# Mutational analysis of a nanobody designed against a marmot coiled-coil protein

## Target and starting design

The target was ciliary-associated calcium-binding coiled-coil protein 1, isoform X3, from Marmota; the sequence used may represent one domain of it. The site was a mostly helical surface, bordered by loops, that mixed hydrophobic side chains with polar and charged ones. All structures and binding effects described here were computed, and none was measured.

Target sequence: METSLGTTPVGSTPEAEKDTELQEHEKILSSDFLSMDQITDLLKENVDGIQEKMGTFLNFRHLQTCLKEGILLDYYVSGFLWAKGMEFSITQYSKFMTLLDMLLHNLRTLHMSLEDSIKWLGEVMAEIGPTRSQKNEEQNVFNIEQANAIIDYLKISLFQHYRLYEFLFFSTREEIVIGTEQKLL

Starting nanobody (VHH) sequence: QVQLQESGGGLVQAGGSLRLSCAASGSIDDDFLVGWYRQAPGKEREFVAGIFPAGIKNYADSVKGRFTISRDNDTVYLQMNSLKPEDTAVYYCAALGYDPEDGGEVRLYWGQGTQVTVSS

Structure prediction before any mutation:
Amino acid sequence: METSLGTTPVGSTPEAEKDTELQEHEKILSSDFLSMDQITDLLKENVDGIQEKMGTFLNFRHLQTCLKEGILLDYYVSGFLWAKGMEFSITQYSKFMTLLDMLLHNLRTLHMSLEDSIKWLGEVMAEIGPTRSQKNEEQNVFNIEQANAIIDYLKISLFQHYRLYEFLFFSTREEIVIGTEQKLL
Amino acid sequence: QVQLQESGGGLVQAGGSLRLSCAASGSIDDDFLVGWYRQAPGKEREFVAGIFPAGIKNYADSVKGRFTISRDNDTVYLQMNSLKPEDTAVYYCAALGYDPEDGGEVRLYWGQGTQVTVSS
Repeated sequence: METSLGTTPVGSTPEAEKDTELQEHEKILSSDFLSMDQITDLLKENVDGIQEKMGTFLNFRHLQTCLKEGILLDYYVSGFLWAKGMEFSITQYSKFMTLLDMLLHNLRTLHMSLEDSIKWLGEVMAEIGPTRSQKNEEQNVFNIEQANAIIDYLKISLFQHYRLYEFLFFSTREEIVIGTEQKLL
Repeated sequence: QVQLQESGGGLVQAGGSLRLSCAASGSIDDDFLVGWYRQAPGKEREFVAGIFPAGIKNYADSVKGRFTISRDNDTVYLQMNSLKPEDTAVYYCAALGYDPEDGGEVRLYWGQGTQVTVSS
């Protein structure tokens, strides 16, 4: 009798994976785009230092010649500086910078439309609890004023320019020069 | 339609200074990237400096510390100090933008160029 060793489906956990997927929003927002150490290092710098270190953290190697890397760096650095002006806690910096990265991931990888990205942001901000939050603010809580400020910031910094970010991810390099026209025109 | 016009080029001795200006007209949406590029004879066009929508500035290594980009409303400036003969080139300003009436594609718009000549 044997010994169906190969047939014991060691159970592994399709249900556990399913539960994990059902909690994906919470898990995504609990992961760190920038580590606490990286955030601490950035907070020690002036604007030029933040720009330089962020470029290193993001592994941008062609900032001198690549508009795409420059525009992406501007997106992350400007968000970090905005969060600094809002006086976020270290935990709030971490979650906010992760949110910025997830919005670009949704566009680049999932091809999320402008309308869907706005809806997704609204759902995330409601889920991480500005009105229902317990007092666990050092982990993932934004109050209503902060949540509204984040949404207003992203309207200007990302959504108003969404066509630019679509261009950056989905066009070829040669399309940065106006067609094939002469450079002296 | 976006149109960019450079001015301020000219002939200058090494060590001198020039200030370039770029004026934008037409249907430019606010605060698209504006930058300066240059092309020396026989070379490819290269990035010099840019000022990005949120105000972050970026410079090519060859000009860092000598050139300063700035913006005042609809005009972008490139202050060029400590000029060297290798800075001789046609300087172009450029902006990323789109015009819904042009089909709505994002494009890099170029000015006509202004000659900068640095003599030794």

Residues are numbered sequentially along each chain, without an antibody numbering scheme. In the starting model, the binder's CDR2 loop placed F52 against target G70, I71 and D74, and I56 against target Q51, D74 and V77. In CDR1, F32 and L33 met target H161 and L67, respectively. CDR3 covered target R163, L164 and F167, and the framework added peripheral contacts. Each candidate was made by mutating the best design so far and was compared with it.

## Candidate 1: I56L and E105F

With I56L in CDR2 and E105F in CDR3, predicted binding was weaker than for the starting design. Binder I56 had rested on target Q51, D74 and V77, whereas binder E105 had no stable partner. The mutant could not be placed reliably on the target, so its contacts offered no explanation. Neither mutation was kept.

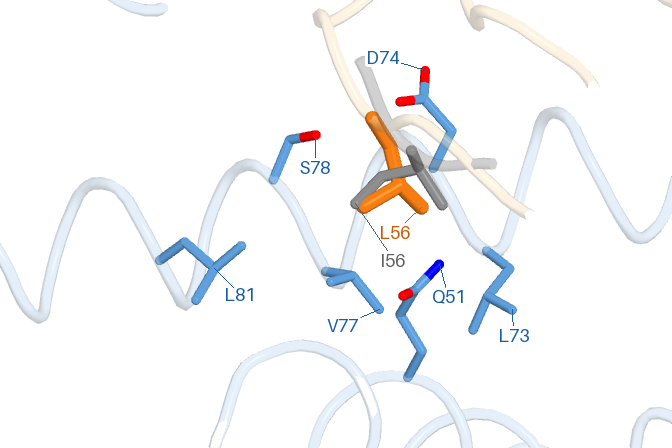
Close-up of I56L, with the old side chain in gray, the new one in orange and target residues, including Q51, D74 and V77, in blue. The close-ups each come from a single predicted structure, whose polar contacts are dashed; the description keeps to bonds found in a majority of the models.

## Candidate 2: V106L

The CDR3 mutation V106L was far inferior by the score. Valine had fitted against target R163, L164 and F167, and with leucine no dependable binding arrangement emerged. The longer side chain may have been hard to accommodate as the binder then sat. The starting design was retained.

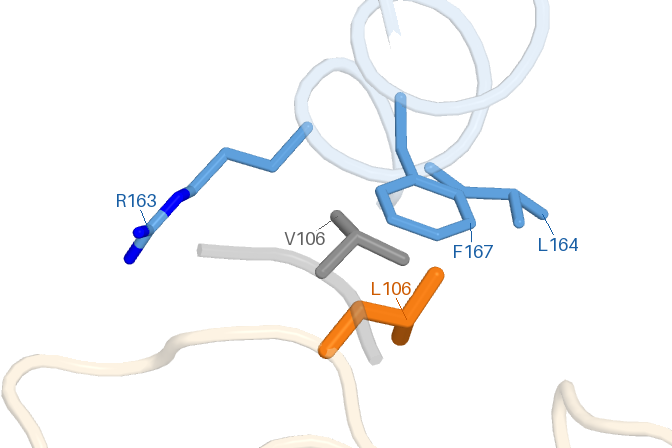
V106L is shown with target R163, L164 and F167.

## Candidate 3: P53L

P53L, in CDR2, outperformed the starting design in silico. Proline had only grazed target D74, whereas leucine packed against target H161. A larger hydrophobic side chain plausibly reached the histidine ring more easily, and removing proline may also have relaxed the loop. Elsewhere, binder D61 gained a hydrogen bond to target Q64 and binder L96 met target F167, while binder W110 left target I178. P53L was carried forward.

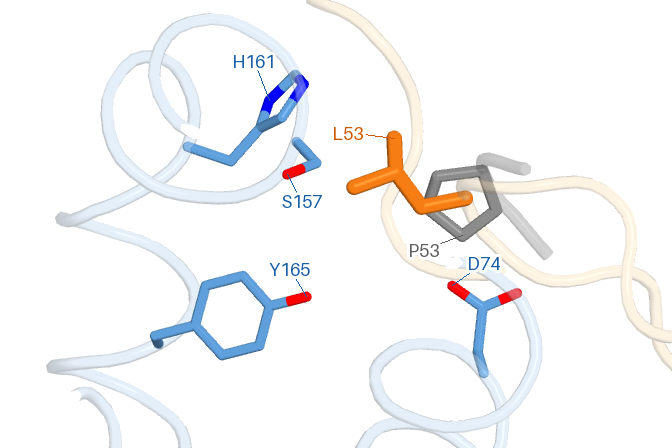
P53L is shown with target D74, S157, H161 and Y165.

## Candidate 4: F52E and Y98F

F52E in CDR2, combined with Y98F in CDR3, was strongly disfavored by the calculation. The binder's F52 ring had covered target G70, I71 and D74, while binder Y98 made no persistent contact at this stage. The mutant's placement was uncertain. Exchanging a ring for a carboxylate beside the target's acidic D74 seemed the likelier cause, although the mutations were not separated. Both were discarded.

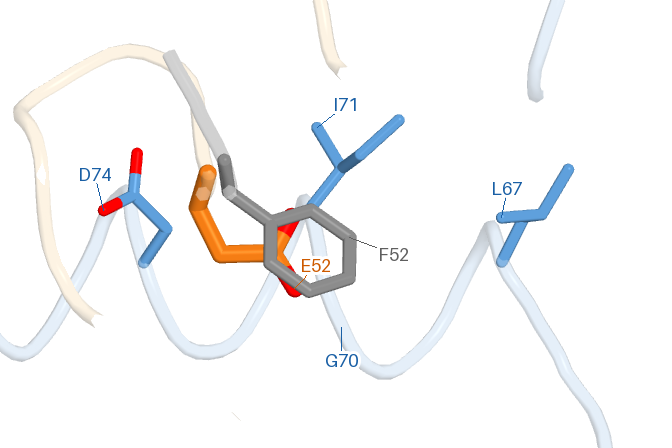
F52E is shown with target L67, G70, I71 and D74.

## Candidate 5: F52Y, A54L and V106L

Together, F52Y and A54L in CDR2 and V106L in CDR3 gave stronger predicted binding. Binder L54 kept the backbone hydrogen bond that alanine had made to target D74 and added packing against target D74, S78 and S157. Binder Y52 stayed on target G70 and D74 but no longer covered I71, and binder L106 met target F167, as valine had. The nanobody shifted on the target, and its L53 and G55 gained backbone hydrogen bonds to target D74.

Closer seating of CDR2 around this aspartate was a reasonable explanation, but no single mutation could be credited. V106L had been strongly disfavored alone, which suggested that its effect depended on its surroundings. All three mutations were carried forward.

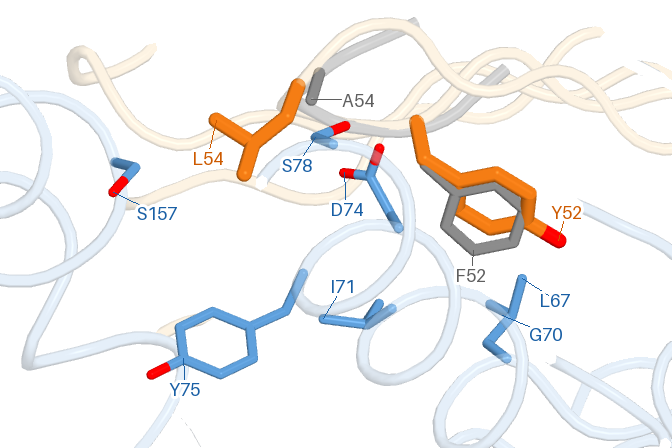
F52Y and A54L are shown with target residues including G70, D74, S78 and S157.

## Candidate 6: Y52S

The CDR2 mutation Y52S underperformed in silico by a wide margin. Tyrosine had lain across target G70 and D74, and the serine variant found no reliable position. Glycine leaves a shallow patch on a helix that a flat ring can cover, and serine was probably too small to do so despite retaining a hydroxyl. Binder Y52 was kept.

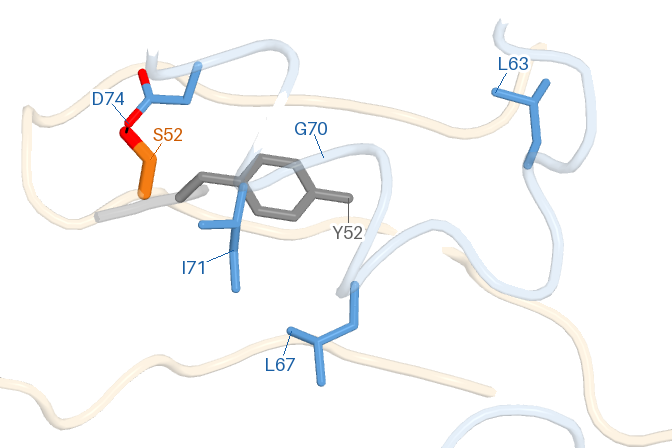
Y52S is shown with target residues including G70, I71 and D74.

## Candidate 7: I56L and Y98F

The pairing of I56L in CDR2 with Y98F in CDR3 was superior by the score. Binder L56 preserved the packing on target Q51, D74 and V77 and the backbone hydrogen bond to D74, and also reached target L73. Binder F98 gave up tyrosine's hydrogen bond to the backbone of target R163, but extended its packing from R163 to target L164 and F167. Binder L54 also gained a backbone hydrogen bond to target S78.

Broader hydrophobic contact may have outweighed the lost hydrogen bond. Each mutation had appeared earlier in a disfavored pair, and neither was tested alone, so their separate contributions remained unknown. Both were carried forward.

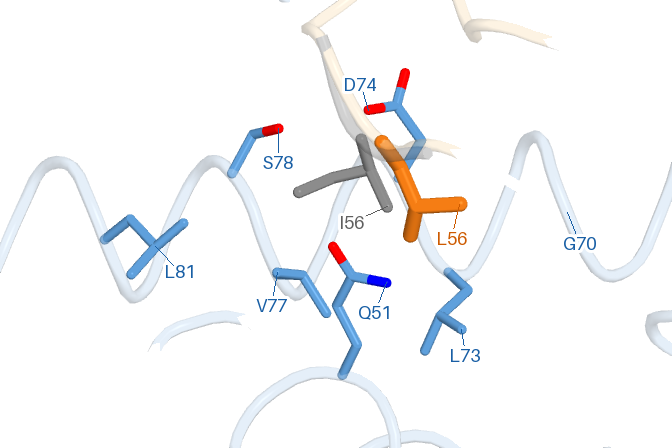
I56L is shown with target residues including Q51, L73, D74 and V77.

## Candidate 8: N58S

N58S, in CDR2, left predicted binding essentially unchanged. Asparagine had only brushed target L63, Q64 and Q182, and serine made no lasting contact, consistent with a peripheral position. A salt bridge between binder D29 and target R163 disappeared without evident cost. The mutation was not adopted.

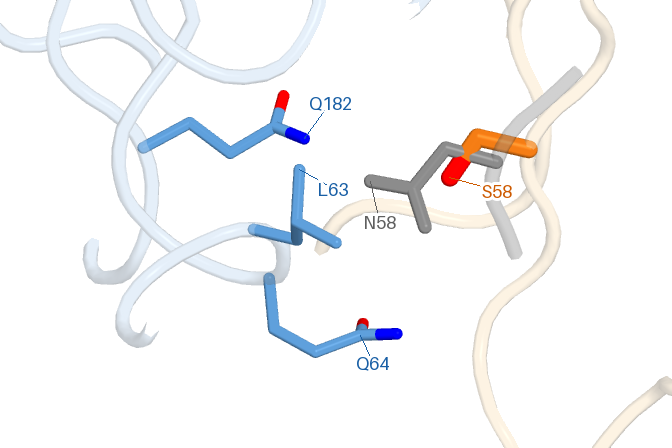
N58S is shown with target L63, Q64 and Q182.

## Candidate 9: L54W

The calculation disfavored L54W in CDR2. Tryptophan retained leucine's packing on target D74, S78 and S157 and added target I156 and H161. However, the backbone hydrogen bond to target S78 was lost, leaving the one to D74. Binder L56 also withdrew from target V77, and framework Y37 and E44 from target I178 and T180. The bulky indole appeared to gain its contacts at the expense of the surrounding fit, and leucine was retained.

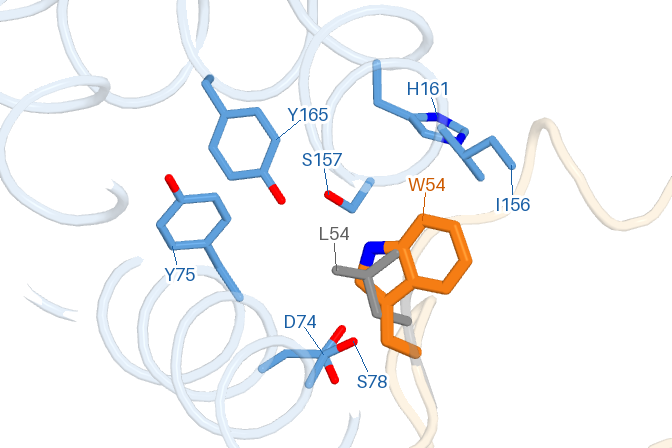
L54W is shown with target residues including D74, S78, I156, S157 and H161.

## Candidate 10: L96F, L106I and L108K

The CDR3 mutations L96F, L106I and L108K together weakened predicted binding. Binder L96 had rested on target I176 and I178, whereas phenylalanine found no stable partner. Binder I106 held target F167 but lost I176, and binder K108 lay against target K183 instead of I178. A salt bridge formed between binder E105 and target R173, while that between binder D29 and target R163 was lost, along with some framework packing. Reduced hydrophobic contact may have explained the result, though it could not be assigned to one mutation. None was kept.

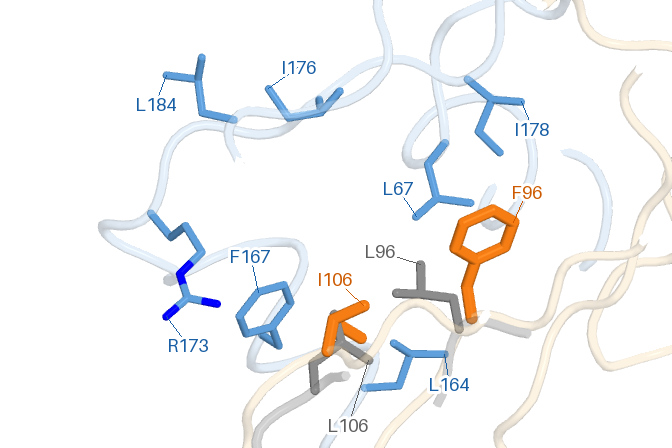
L106I and L96F are shown with target residues including F167, I176 and I178.

## Candidate 11: L54D

L54D, in CDR2, was inferior by the score. Aspartate preserved the backbone hydrogen bonds to target D74 and S78, but lost the packing on target S157 and brought a negative charge close to D74. Binder G55 also lost its backbone hydrogen bond to that residue. Repulsion and reduced packing probably outweighed the new contacts of binder Y37 and L96 with target Q182 and L184. Leucine was again retained.

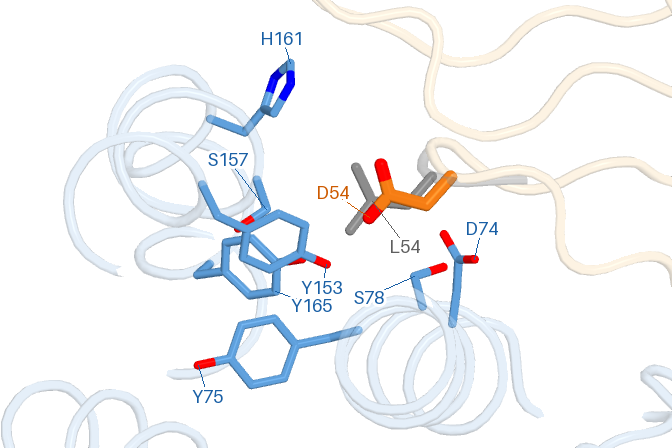
L54D is shown with target residues including D74, S78 and S157.

## Candidate 12: L33Y

The CDR1 mutation L33Y was favored by the calculation. In the best design so far, leucine had contacted target I71; tyrosine lay against target L67 instead. Binder F32 and F47 also regained their packing on target H161 and Q64, respectively. The larger ring may have suited this hydrophobic stretch of helix and helped the surrounding residues settle. L33Y was carried forward.

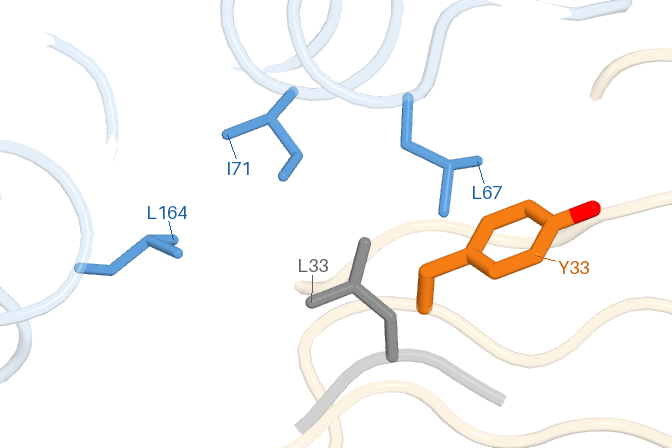
L33Y is shown with target L67, I71 and L164.

## Candidate 13: Y52D, F98Y and L108V

With Y52D in CDR2 and F98Y and L108V in CDR3, predicted binding was far weaker. Binder Y52 had covered target G70, I71 and D74, and binder F98 had covered target R163, L164 and F167, while binder L108 made only glancing contacts. No trustworthy arrangement was obtained for the mutant. As in candidate 4, replacing a ring with an acid beside target D74 was the most plausible cause, but it was not isolated. All three mutations were discarded.

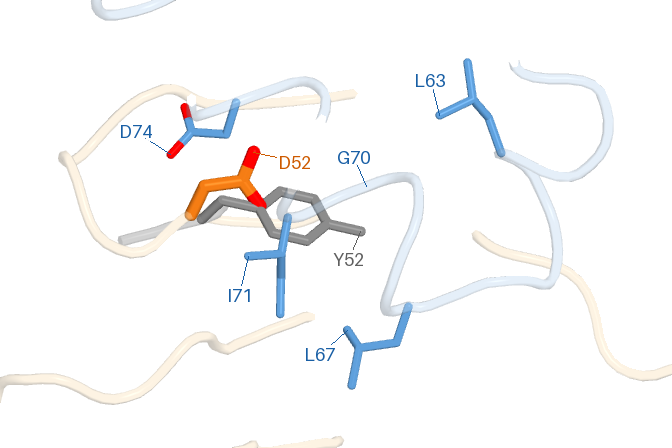
Y52D is shown with target residues including G70, I71 and D74.

## Candidate 14: L53T and L54D

The adjacent CDR2 mutations L53T and L54D underperformed in silico. Binder L53 had packed against target H161 and made a backbone hydrogen bond to target D74, whereas the shorter threonine scarcely reached either. Binder D54 again lost target S157 and sat near the like-charged D74, and binder G55 again lost its hydrogen bond. A new hydrogen bond from binder N58 to the backbone of target L63 apparently did not compensate. Because L54D had already been disfavored alone, the cost of L53T was unclear. Neither was kept.

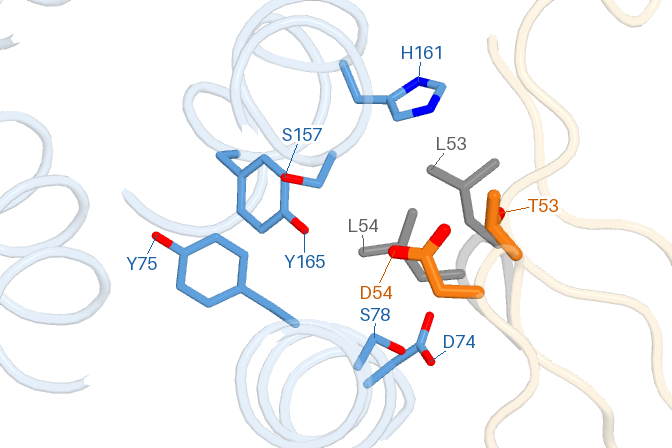
L54D and L53T are shown with target residues including D74, S78, S157 and H161.

## Candidate 15: D30E, Y52T and G103S

The combination of D30E in CDR1, Y52T in CDR2 and G103S in CDR3 was far inferior by the score. Binder E30 gained a hydrogen bond to target H161, and binder S103, like glycine before it, only skimmed target R163. Binder T52 formed a hydrogen bond to target D74 but left target G70 and I71 uncovered, and binder G55 lost its backbone hydrogen bond to D74. Read alongside Y52S, this suggested that polar contacts could not substitute for the ring, although the other mutations may have contributed. The set was not adopted.

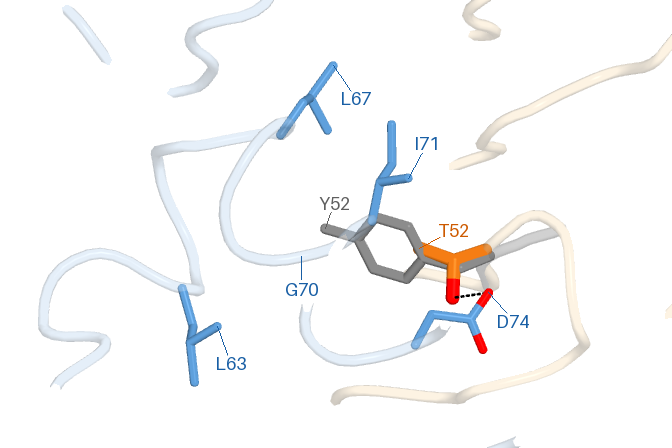
Y52T is shown with target residues including G70, I71 and D74.

## Candidate 16: L108M

L108M, in CDR3, was neither favored nor disfavored by the calculation. Leucine had lightly touched target L67, V177, I178 and G179, and methionine made similarly faint contact with L67 and V177. This edge position seemed to accept either hydrophobic side chain, and leucine was retained.

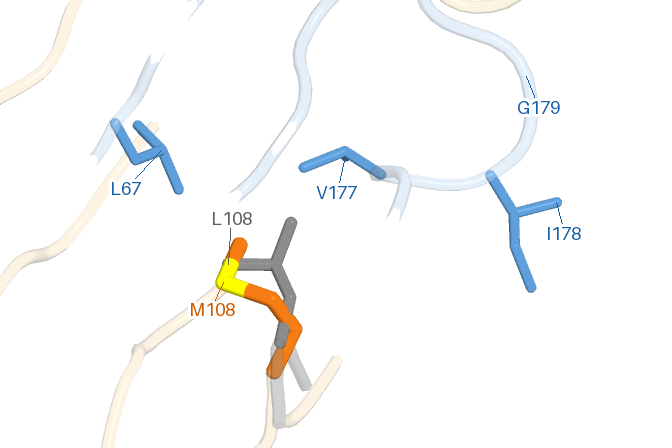
L108M is shown with target L67, V177, I178 and G179.

## Candidate 17: D30N

The CDR1 mutation D30N was about level with the best design so far by the score. Aspartate had barely reached target H161, and asparagine had no consistent partner, so the charge here probably mattered little. The mutation was not carried forward.

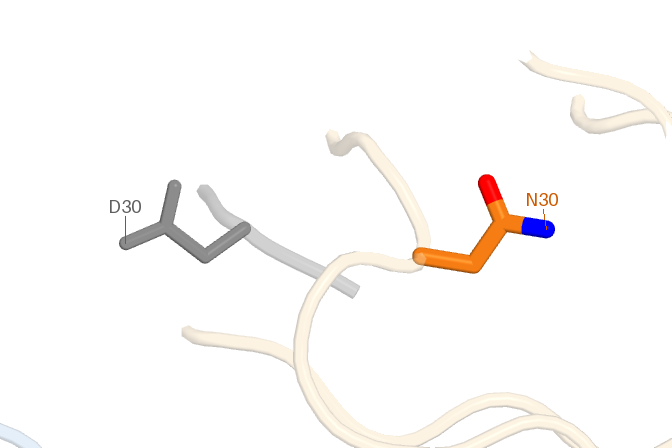
D30N is shown with the old binder laid onto the new pose and no target residue close enough to be drawn.

## Final design

The best design overall was candidate 12, which carried L33Y, F52Y, P53L, A54L, I56L, Y98F and V106L. Its predicted binding was far stronger than that of the starting design, and its interface was modelled with confidence.

Final sequence: QVQLQESGGGLVQAGGSLRLSCAASGSIDDDFYVGWYRQAPGKEREFVAGIYLLGLKNYADSVKGRFTISRDNDTVYLQMNSLKPEDTAVYYCAALGFDPEDGGELRLYWGQGTQVTVSS

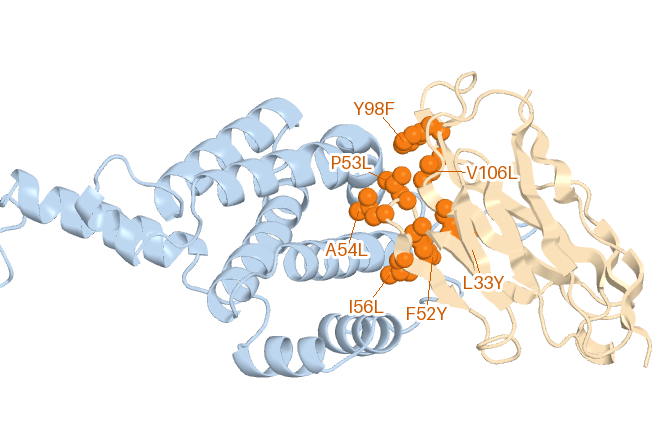
The whole final complex is shown with the target in pale blue, the binder in pale orange and the side chains that differ from the start as orange spheres.

## What the predictions favored against this target

The modelled interface centered on target D74, which received backbone hydrogen bonds from binder residues 53 to 56. Around it, the predictions favored an aromatic ring at binder position 52, over target G70 and I71. They also favored leucines at binder position 53 against target H161, at 54 against target S78 and S157, and at 56 against target Q51, L73 and V77.

Beyond CDR2, the preferred design placed binder Y33 on target L67, and the hydrophobic binder F98 and L106 on target L164 and F167. Single mutations supported the choices at binder positions 33, 52, 53 and 54, whereas those at 56, 98 and 106 were favored only in combinations. Binder positions 30, 58 and 108 tolerated conservative changes without benefit.

The predictions argued most strongly against small polar or acidic residues at binder position 52, and also against an acid or a very bulky ring at 54. Overall, they favored a binder that met the target's aspartate with its backbone and covered the surrounding surface with well-fitted aromatic and aliphatic side chains.